# Minibinder mutations at the surface of a VapC toxin

The target is a type II toxin-antitoxin system VapC family toxin from Prosthecobacter sp.

Target sequence: MRYLLDSGILSDFIQARQPVMSRVVAAVRAGHVIGIGTPVLGEFIAGLMKSSDPARNLQRLNRKIGHLRLWSYDRSAAEAYGDVQNDLRTRGLLIQVIDMQTAAIAKALGNCVVVTKDSDFQRIPGLGIEDWSL

Starting binder: MDFEYTRDFLEAIMEDLVEVIEESVKKNPKKRHLANEAKKLVSIFKDNYDSMSKESFDKLIAEFLELAEEFEKEDEE

The predicted pose of the binder on its target:
């Protein structure tokens, strides 16, 4: 199984918060693949540029996520994004672009669960979702 | 099962916890005992990974997760 962490869960993982840490450890021990999308990585890097020592904090970030798989927002994800965005638009629902991109990556990969504490992902049909903060 | 990947990932997770606790000790020195315990667990893991039984490995992981939980509780004080 592939587990794709959103920004909130990644933040909890980086801060060693429970129960996210126990769930990550259990998934790794079970042989599952845990990763993040390039849009979420970009969001975290942008946040680090505001800090007093961005180069040091980027080095720390790279160590903390170095064993996570990194999945690109590629052509297949962009095509899935079009389907997700159009479906939500026709239903009058609004979700942040980065969340739609995360869902699109998961759909393009297949056999992928989005790990999030944000209920907005429930609005996207055919998406496997788990909340590791519970 | 890719034990080398799993070992390296779990080691990195444990080292990250040590770093998080050590940063917190700068603000709250009473947490130093947690930092000492975290460093001890990392050292045991590294020294014994290749020779460790599954039972010993499971116990060490359980101790690590309990330490992470205790750190979170004390961080709220």

All structures and binding effects here are computed estimates, untested by experiment.

## Helix 1 and the target's Val28 and Gln15

Trial 1 mutates binder phenylalanine 9 to methionine, and predicted affinity is essentially unchanged. Like the ring, the flexible chain rests against target Val28, His67 and Leu68, although binder Tyr5 loses its hydrogen bond to the His67 backbone. The starting design remains the reference.

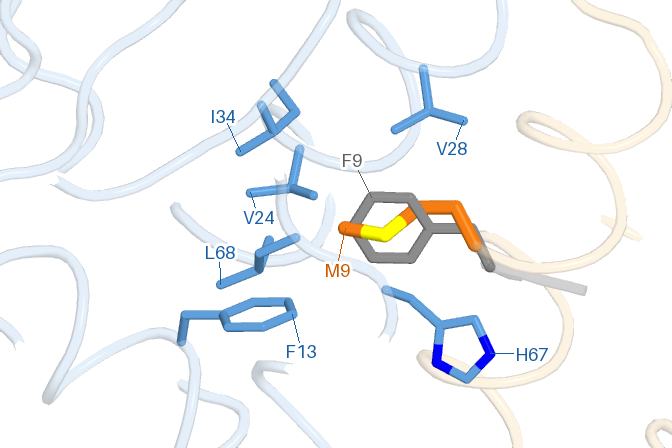
Phenylalanine 9 to methionine near target Val28, His67 and Leu68, with the old side chain gray, the new one orange and target residues blue. Throughout, dashed lines are the polar contacts of just the one model drawn; the description keeps to bonds found in a majority of the models.

Trial 2 changes binder phenylalanine 9 to glutamine and glutamate 19 to arginine. The pair is predicted to diminish binding and is dropped. No reliable pose emerges, so explanations are tentative: glutamine brings a polar group to a greasy patch, and arginine may repel target Arg60, Arg63 and Lys64, which Glu19 pairs with.

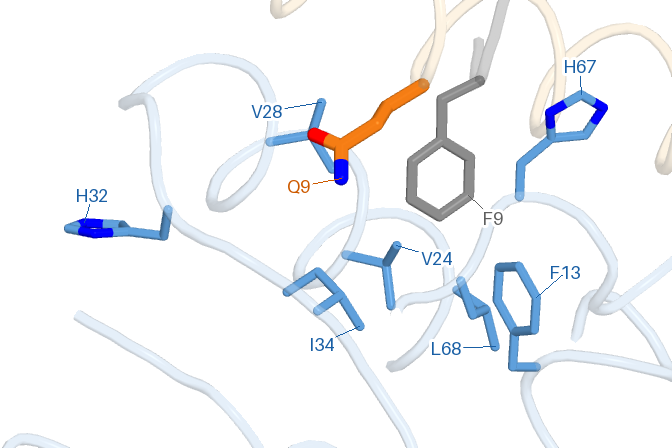
Phenylalanine 9 to glutamine near target Phe13, Val28, His67 and Leu68.

In trial 3, binder valine 20 becomes isoleucine, and predicted affinity rises. Valine only grazes the target, whereas isoleucine, one carbon larger, packs against target Gln15. That closer fit apparently outweighs the loss of binder Glu19's salt bridge to target Lys64. This design becomes the reference.

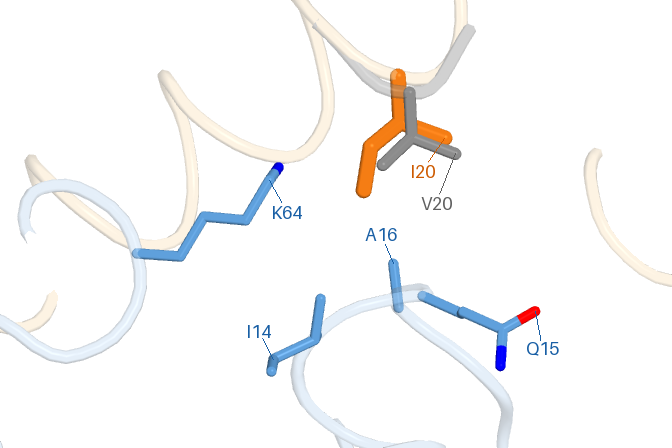
Valine 20 to isoleucine beside target Ile14, Gln15, Ala16 and Lys64.

## Helix 3 and the target's Gln18 and Arg29

Trial 4 combines binder phenylalanine 57 to leucine with glutamate 69 to aspartate, and the design is predicted to bind more tightly. Leucine gives up most of the ring's contact with target Arg29, while the shorter aspartate packs and hydrogen-bonds with target Gln18, which glutamate hardly reached. That bond is a plausible cause, but neither mutation is tested alone. Both enter the reference.

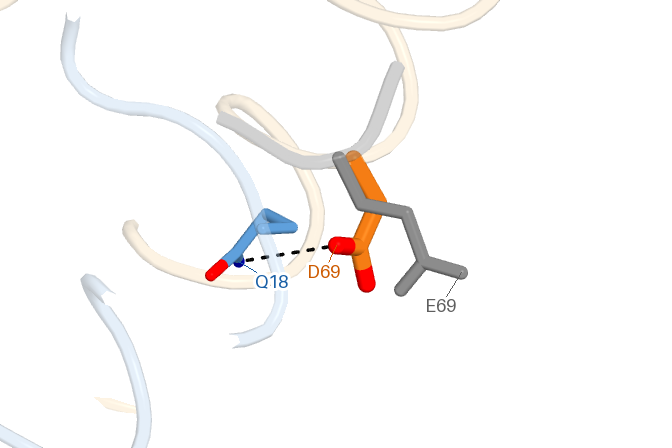
Glutamate 69 to aspartate beside target Gln18.

Trial 5, binder isoleucine 61 to methionine, comes out level by the score. Methionine keeps the contact with target Arg29 and also reaches Val25, without evident benefit. Ile61 stays.

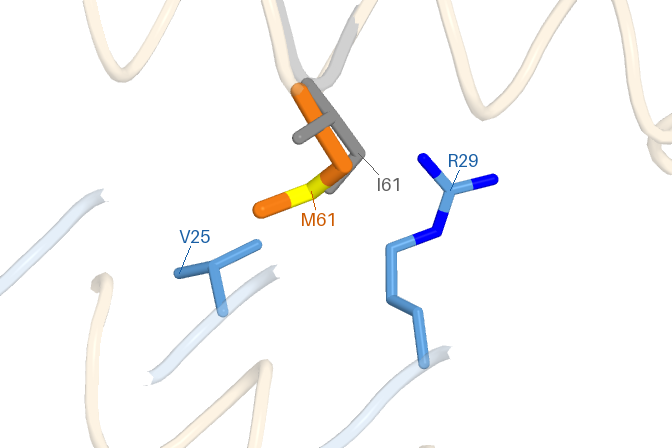
Isoleucine 61 to methionine near target Val25 and Arg29.

## The target's His67 region and Ala16–Gln18 loop

Trial 6 takes binder phenylalanine 9 to methionine and glutamate 72 to tyrosine. Predicted affinity falls sharply, and neither is kept. On the target, Met9 trades Phe13 for Ile34, and Tyr72 bonds to the backbone of Gln15 and Ala16 instead of Gln18. Binder Tyr5 and Leu65 also lose their hydrogen bonds to target His67 and Gln18, suggesting that both ends of the interface are disturbed.

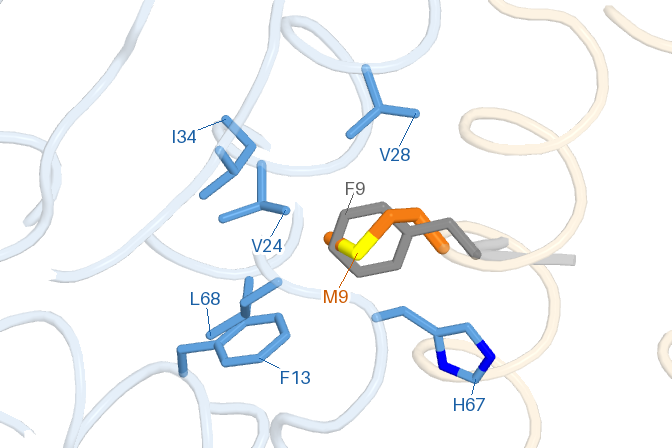
Phenylalanine 9 to methionine near target Phe13, Val28, Ile34 and His67.

Mutating binder alanine 12 to methionine in trial 7 makes little difference to predicted binding. Alanine just brushes target His67, while methionine lies against both His67 and Lys64. Binder Asp16 gains a salt bridge to target Lys64, but binder Leu10 leaves target Val28, so the changes may cancel. The reference stands.

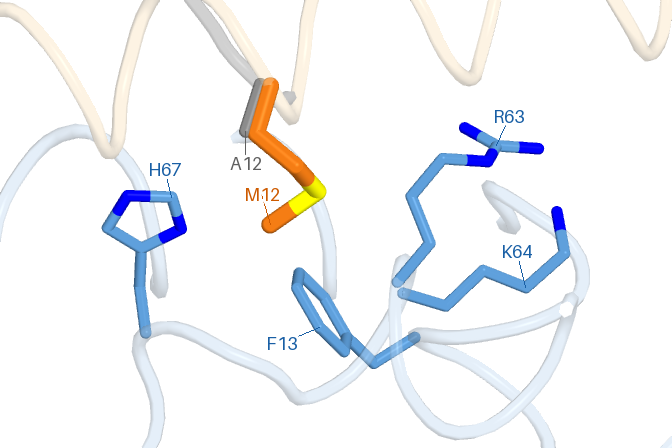
Alanine 12 to methionine beside target Lys64 and His67.

Trial 8 mutates binder phenylalanine 9 to methionine, lysine 26 to alanine, isoleucine 61 to methionine and glutamate 72 to histidine. The result is inferior by the score and is set aside. Met9 keeps the ring's partners, and position 26 has no lasting target contact either way. Met61 moves from target Arg29 to Val25, and His72 shifts its backbone hydrogen bond from target Gln18 to Ala16. No single mutation can be blamed.

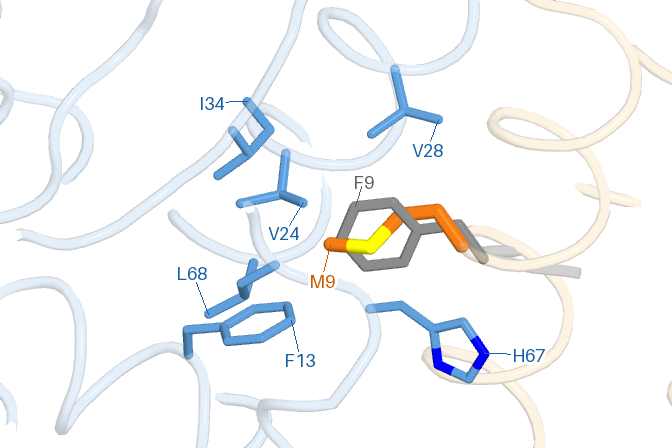
Phenylalanine 9 to methionine among target Phe13, Val28, His67 and Leu68.

Trial 9 applies binder phenylalanine 9 to methionine alone, and this variant is predicted to bind more weakly than the current reference. Methionine touches the same target residues, yet binder Tyr5 and Leu65 lose their hydrogen bonds to target His67 and Gln18. The rigid ring may seat the binder better, though the neutral result in trial 1 shows that its advantage depends on context. Phe9 stays.

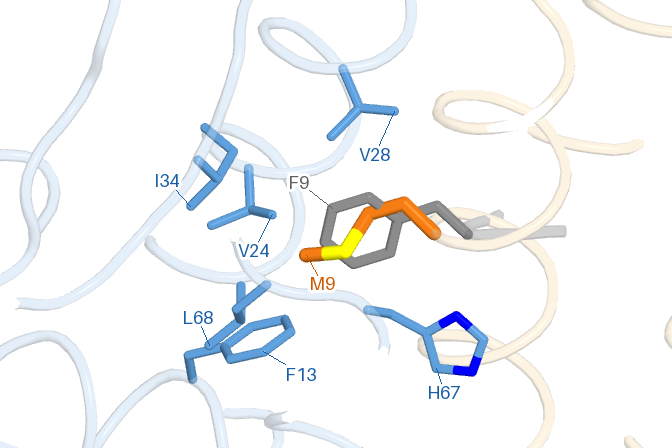
Phenylalanine 9 to methionine, with target Phe13, Val24, Val28, Ile34, His67 and Leu68.

In trial 10, binder glutamate 72 to glutamine is predicted to boost binding. Both side chains pack on target Gln18 and hydrogen-bond to its backbone, and binder Asp or Glu partners elsewhere change only in that Glu23 regains a salt bridge to target Arg60. The local contacts do not explain the gain, though a neutral amide, able to donate and accept hydrogen bonds, may suit this loop better. Gln72 joins the reference.

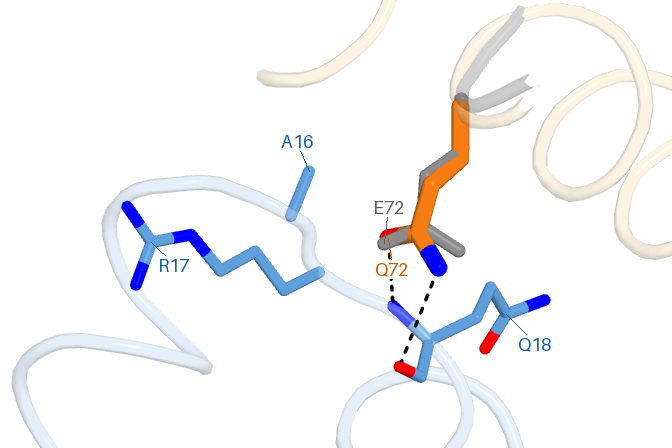
Glutamate 72 to glutamine beside target Ala16, Arg17 and Gln18.

## The target's basic helix and hydrophobic core contacts

With binder glutamate 19 to tyrosine and alanine 68 to valine in trial 11, predicted affinity falls. Tyrosine merely leans on target Arg60, where glutamate formed salt bridges with Arg60 and Arg63. Valine adds target Met21 to alanine's Gln18 contact, but binder Leu65 loses its bond to Gln18. Lost charge pairing or crowding could be responsible, and both mutations are discarded.

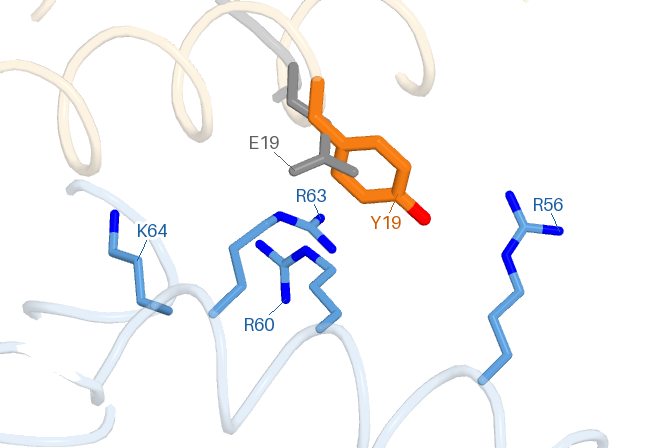
Glutamate 19 to tyrosine near target Arg60, Arg63 and Lys64.

Trial 12 changes binder isoleucine 13 to valine, isoleucine 61 to tyrosine, leucine 65 to asparagine and glutamine 72 to tryptophan. The design is predicted to bind far more weakly, so the reference holds. Val13 no longer reaches target Val25, and polar Asn65 loses leucine's packing on target Ser22 and Val25 and its backbone bond to Gln18. Tyr61 swaps target Arg29 for Val25, while Trp72 moves from target Gln18 to Ala16 and Arg17. Thinner hydrophobic packing probably contributes.

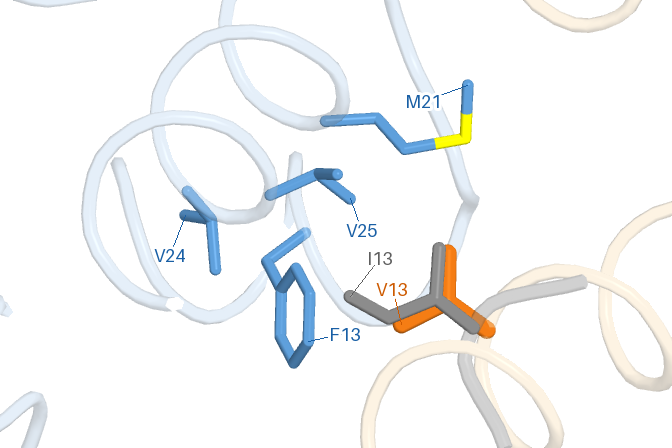
Isoleucine 13 to valine near target Phe13, Met21 and Val25.

Trial 13 returns to binder alanine 12 to methionine, and predicted affinity holds steady. Methionine again extends alanine's glancing touch into packing on target Lys64 and His67. Extra bulk here seems tolerated but unrewarded, and Ala12 is retained.

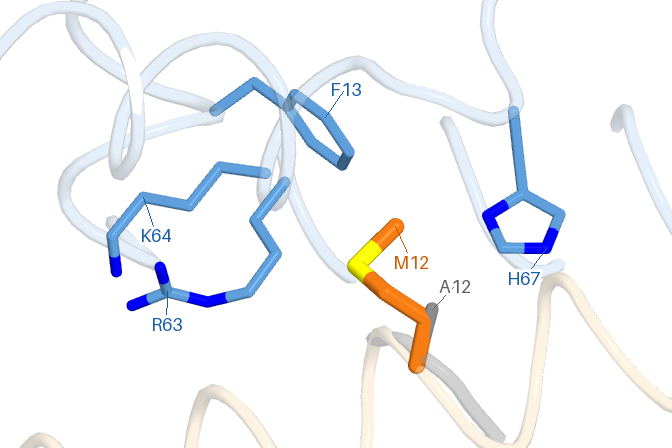
Alanine 12 to methionine near target Arg63, Lys64 and His67.

Trial 14 mutates binder glutamate 19 to proline, leucine 57 to glutamine, isoleucine 61 to leucine and alanine 68 to lysine. The set is far inferior by the score and is not kept. With no trustworthy pose, the new contacts are unknown. Proline removes the charge that paired with target Arg60 and Arg63 and may kink helix 1, while lysine puts a long cation where alanine fitted against target Gln18.

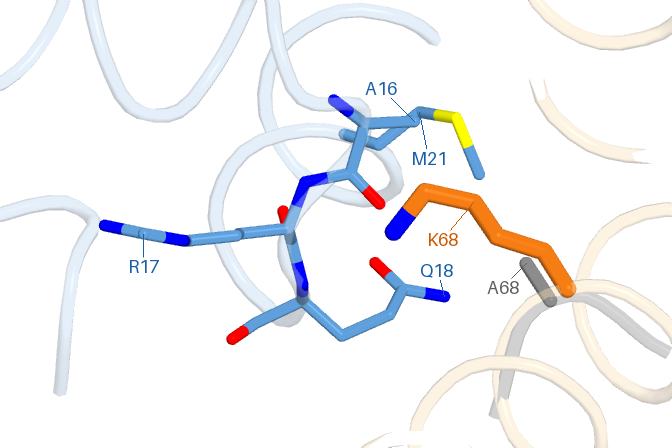
Alanine 68 to lysine near target Arg17, Gln18 and Met21, with the variant laid onto the earlier design's pose.

Binder phenylalanine 9 to tryptophan and aspartate 69 to glycine, in trial 15, are together predicted to diminish binding greatly. The larger ring leaves target Leu68 and reaches Val24, Val25 and Lys64, but binder Thr6 loses target Val28, and binder Leu10 and Ile13 lose target Val25. Tryptophan may be displacing its neighbors. Glycine, meanwhile, forfeits the hydrogen bond to target Gln18. The reference is unchanged.

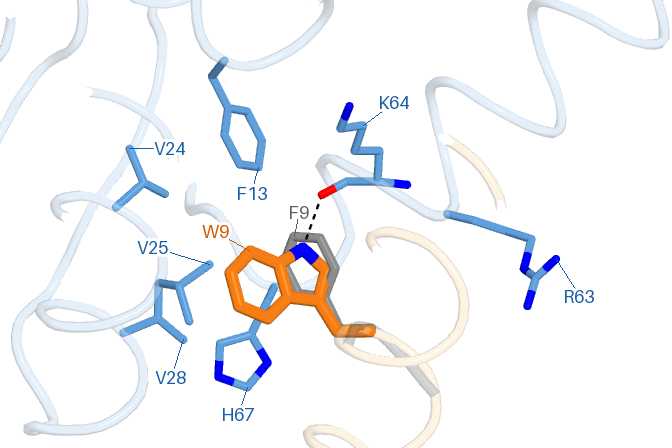
Phenylalanine 9 to tryptophan among target Val24, Val25, Val28 and Lys64, with the old binder laid onto the new pose.

Trial 16 changes binder methionine 1 to serine, glutamate 23 to aspartate, asparagine 36 to aspartate and asparagine 48 to aspartate. This design is superior by the score and becomes the reference. Asp23 keeps glutamate's salt bridge to target Arg60 but loses the one to Arg56, and the other positions make no persistent target contact. The contacts do not explain the gain, though added negative charge might complement this basic surface.

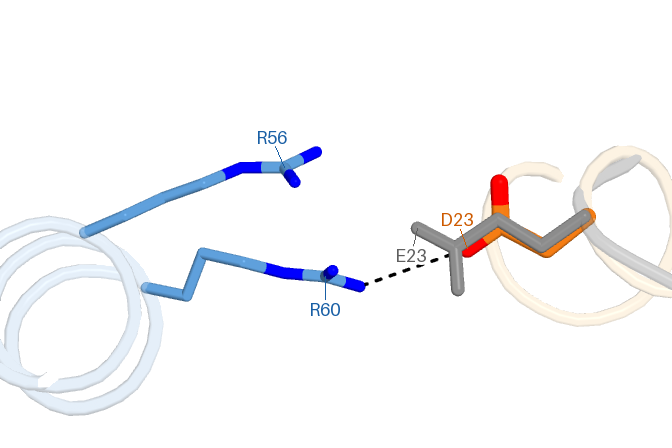
Glutamate 23 to aspartate near target Arg56 and Arg60.

## What the target wants

The best design is that of trial 16, predicted to bind much more tightly than the start, with a confidently modeled interface.

Final binder: SDFEYTRDFLEAIMEDLVEIIEDSVKKNPKKRHLADEAKKLVSIFKDDYDSMSKESLDKLIAEFLELADEFQKEDEE

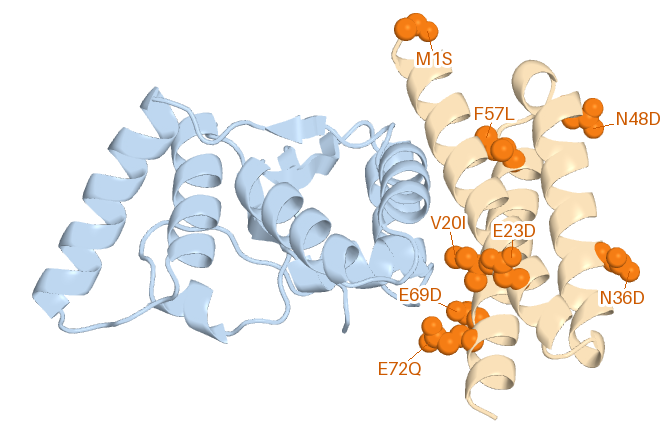
The final complex, with the target pale blue, the binder pale orange and side chains that differ from the start as orange spheres.

The predictions favor a hydrophobic center: binder Phe9 against target Phe13, Val28, His67 and Leu68, with binder Leu10, Ile13 and Leu65 around target Val25. At the edges, binder Ile20 packs on target Gln15, and binder Tyr5 bonds to the target's His67 backbone.

They also favor acids at binder positions 16, 19 and 23, facing target Arg60, Arg63 and Lys64, and at 58, facing target Arg29. Target Gln18 is best served by binder Leu65's backbone, a small Ala68, and hydrogen-bonding Asp69 and Gln72.

The modeled results argue against replacing binder Phe9. They also disfavor removing the acid at 19, enlarging 68, placing aromatics at 72, or making 65 polar, though these changes appear only in combinations. Methionine at 12 or 61 adds contact without predicted gain.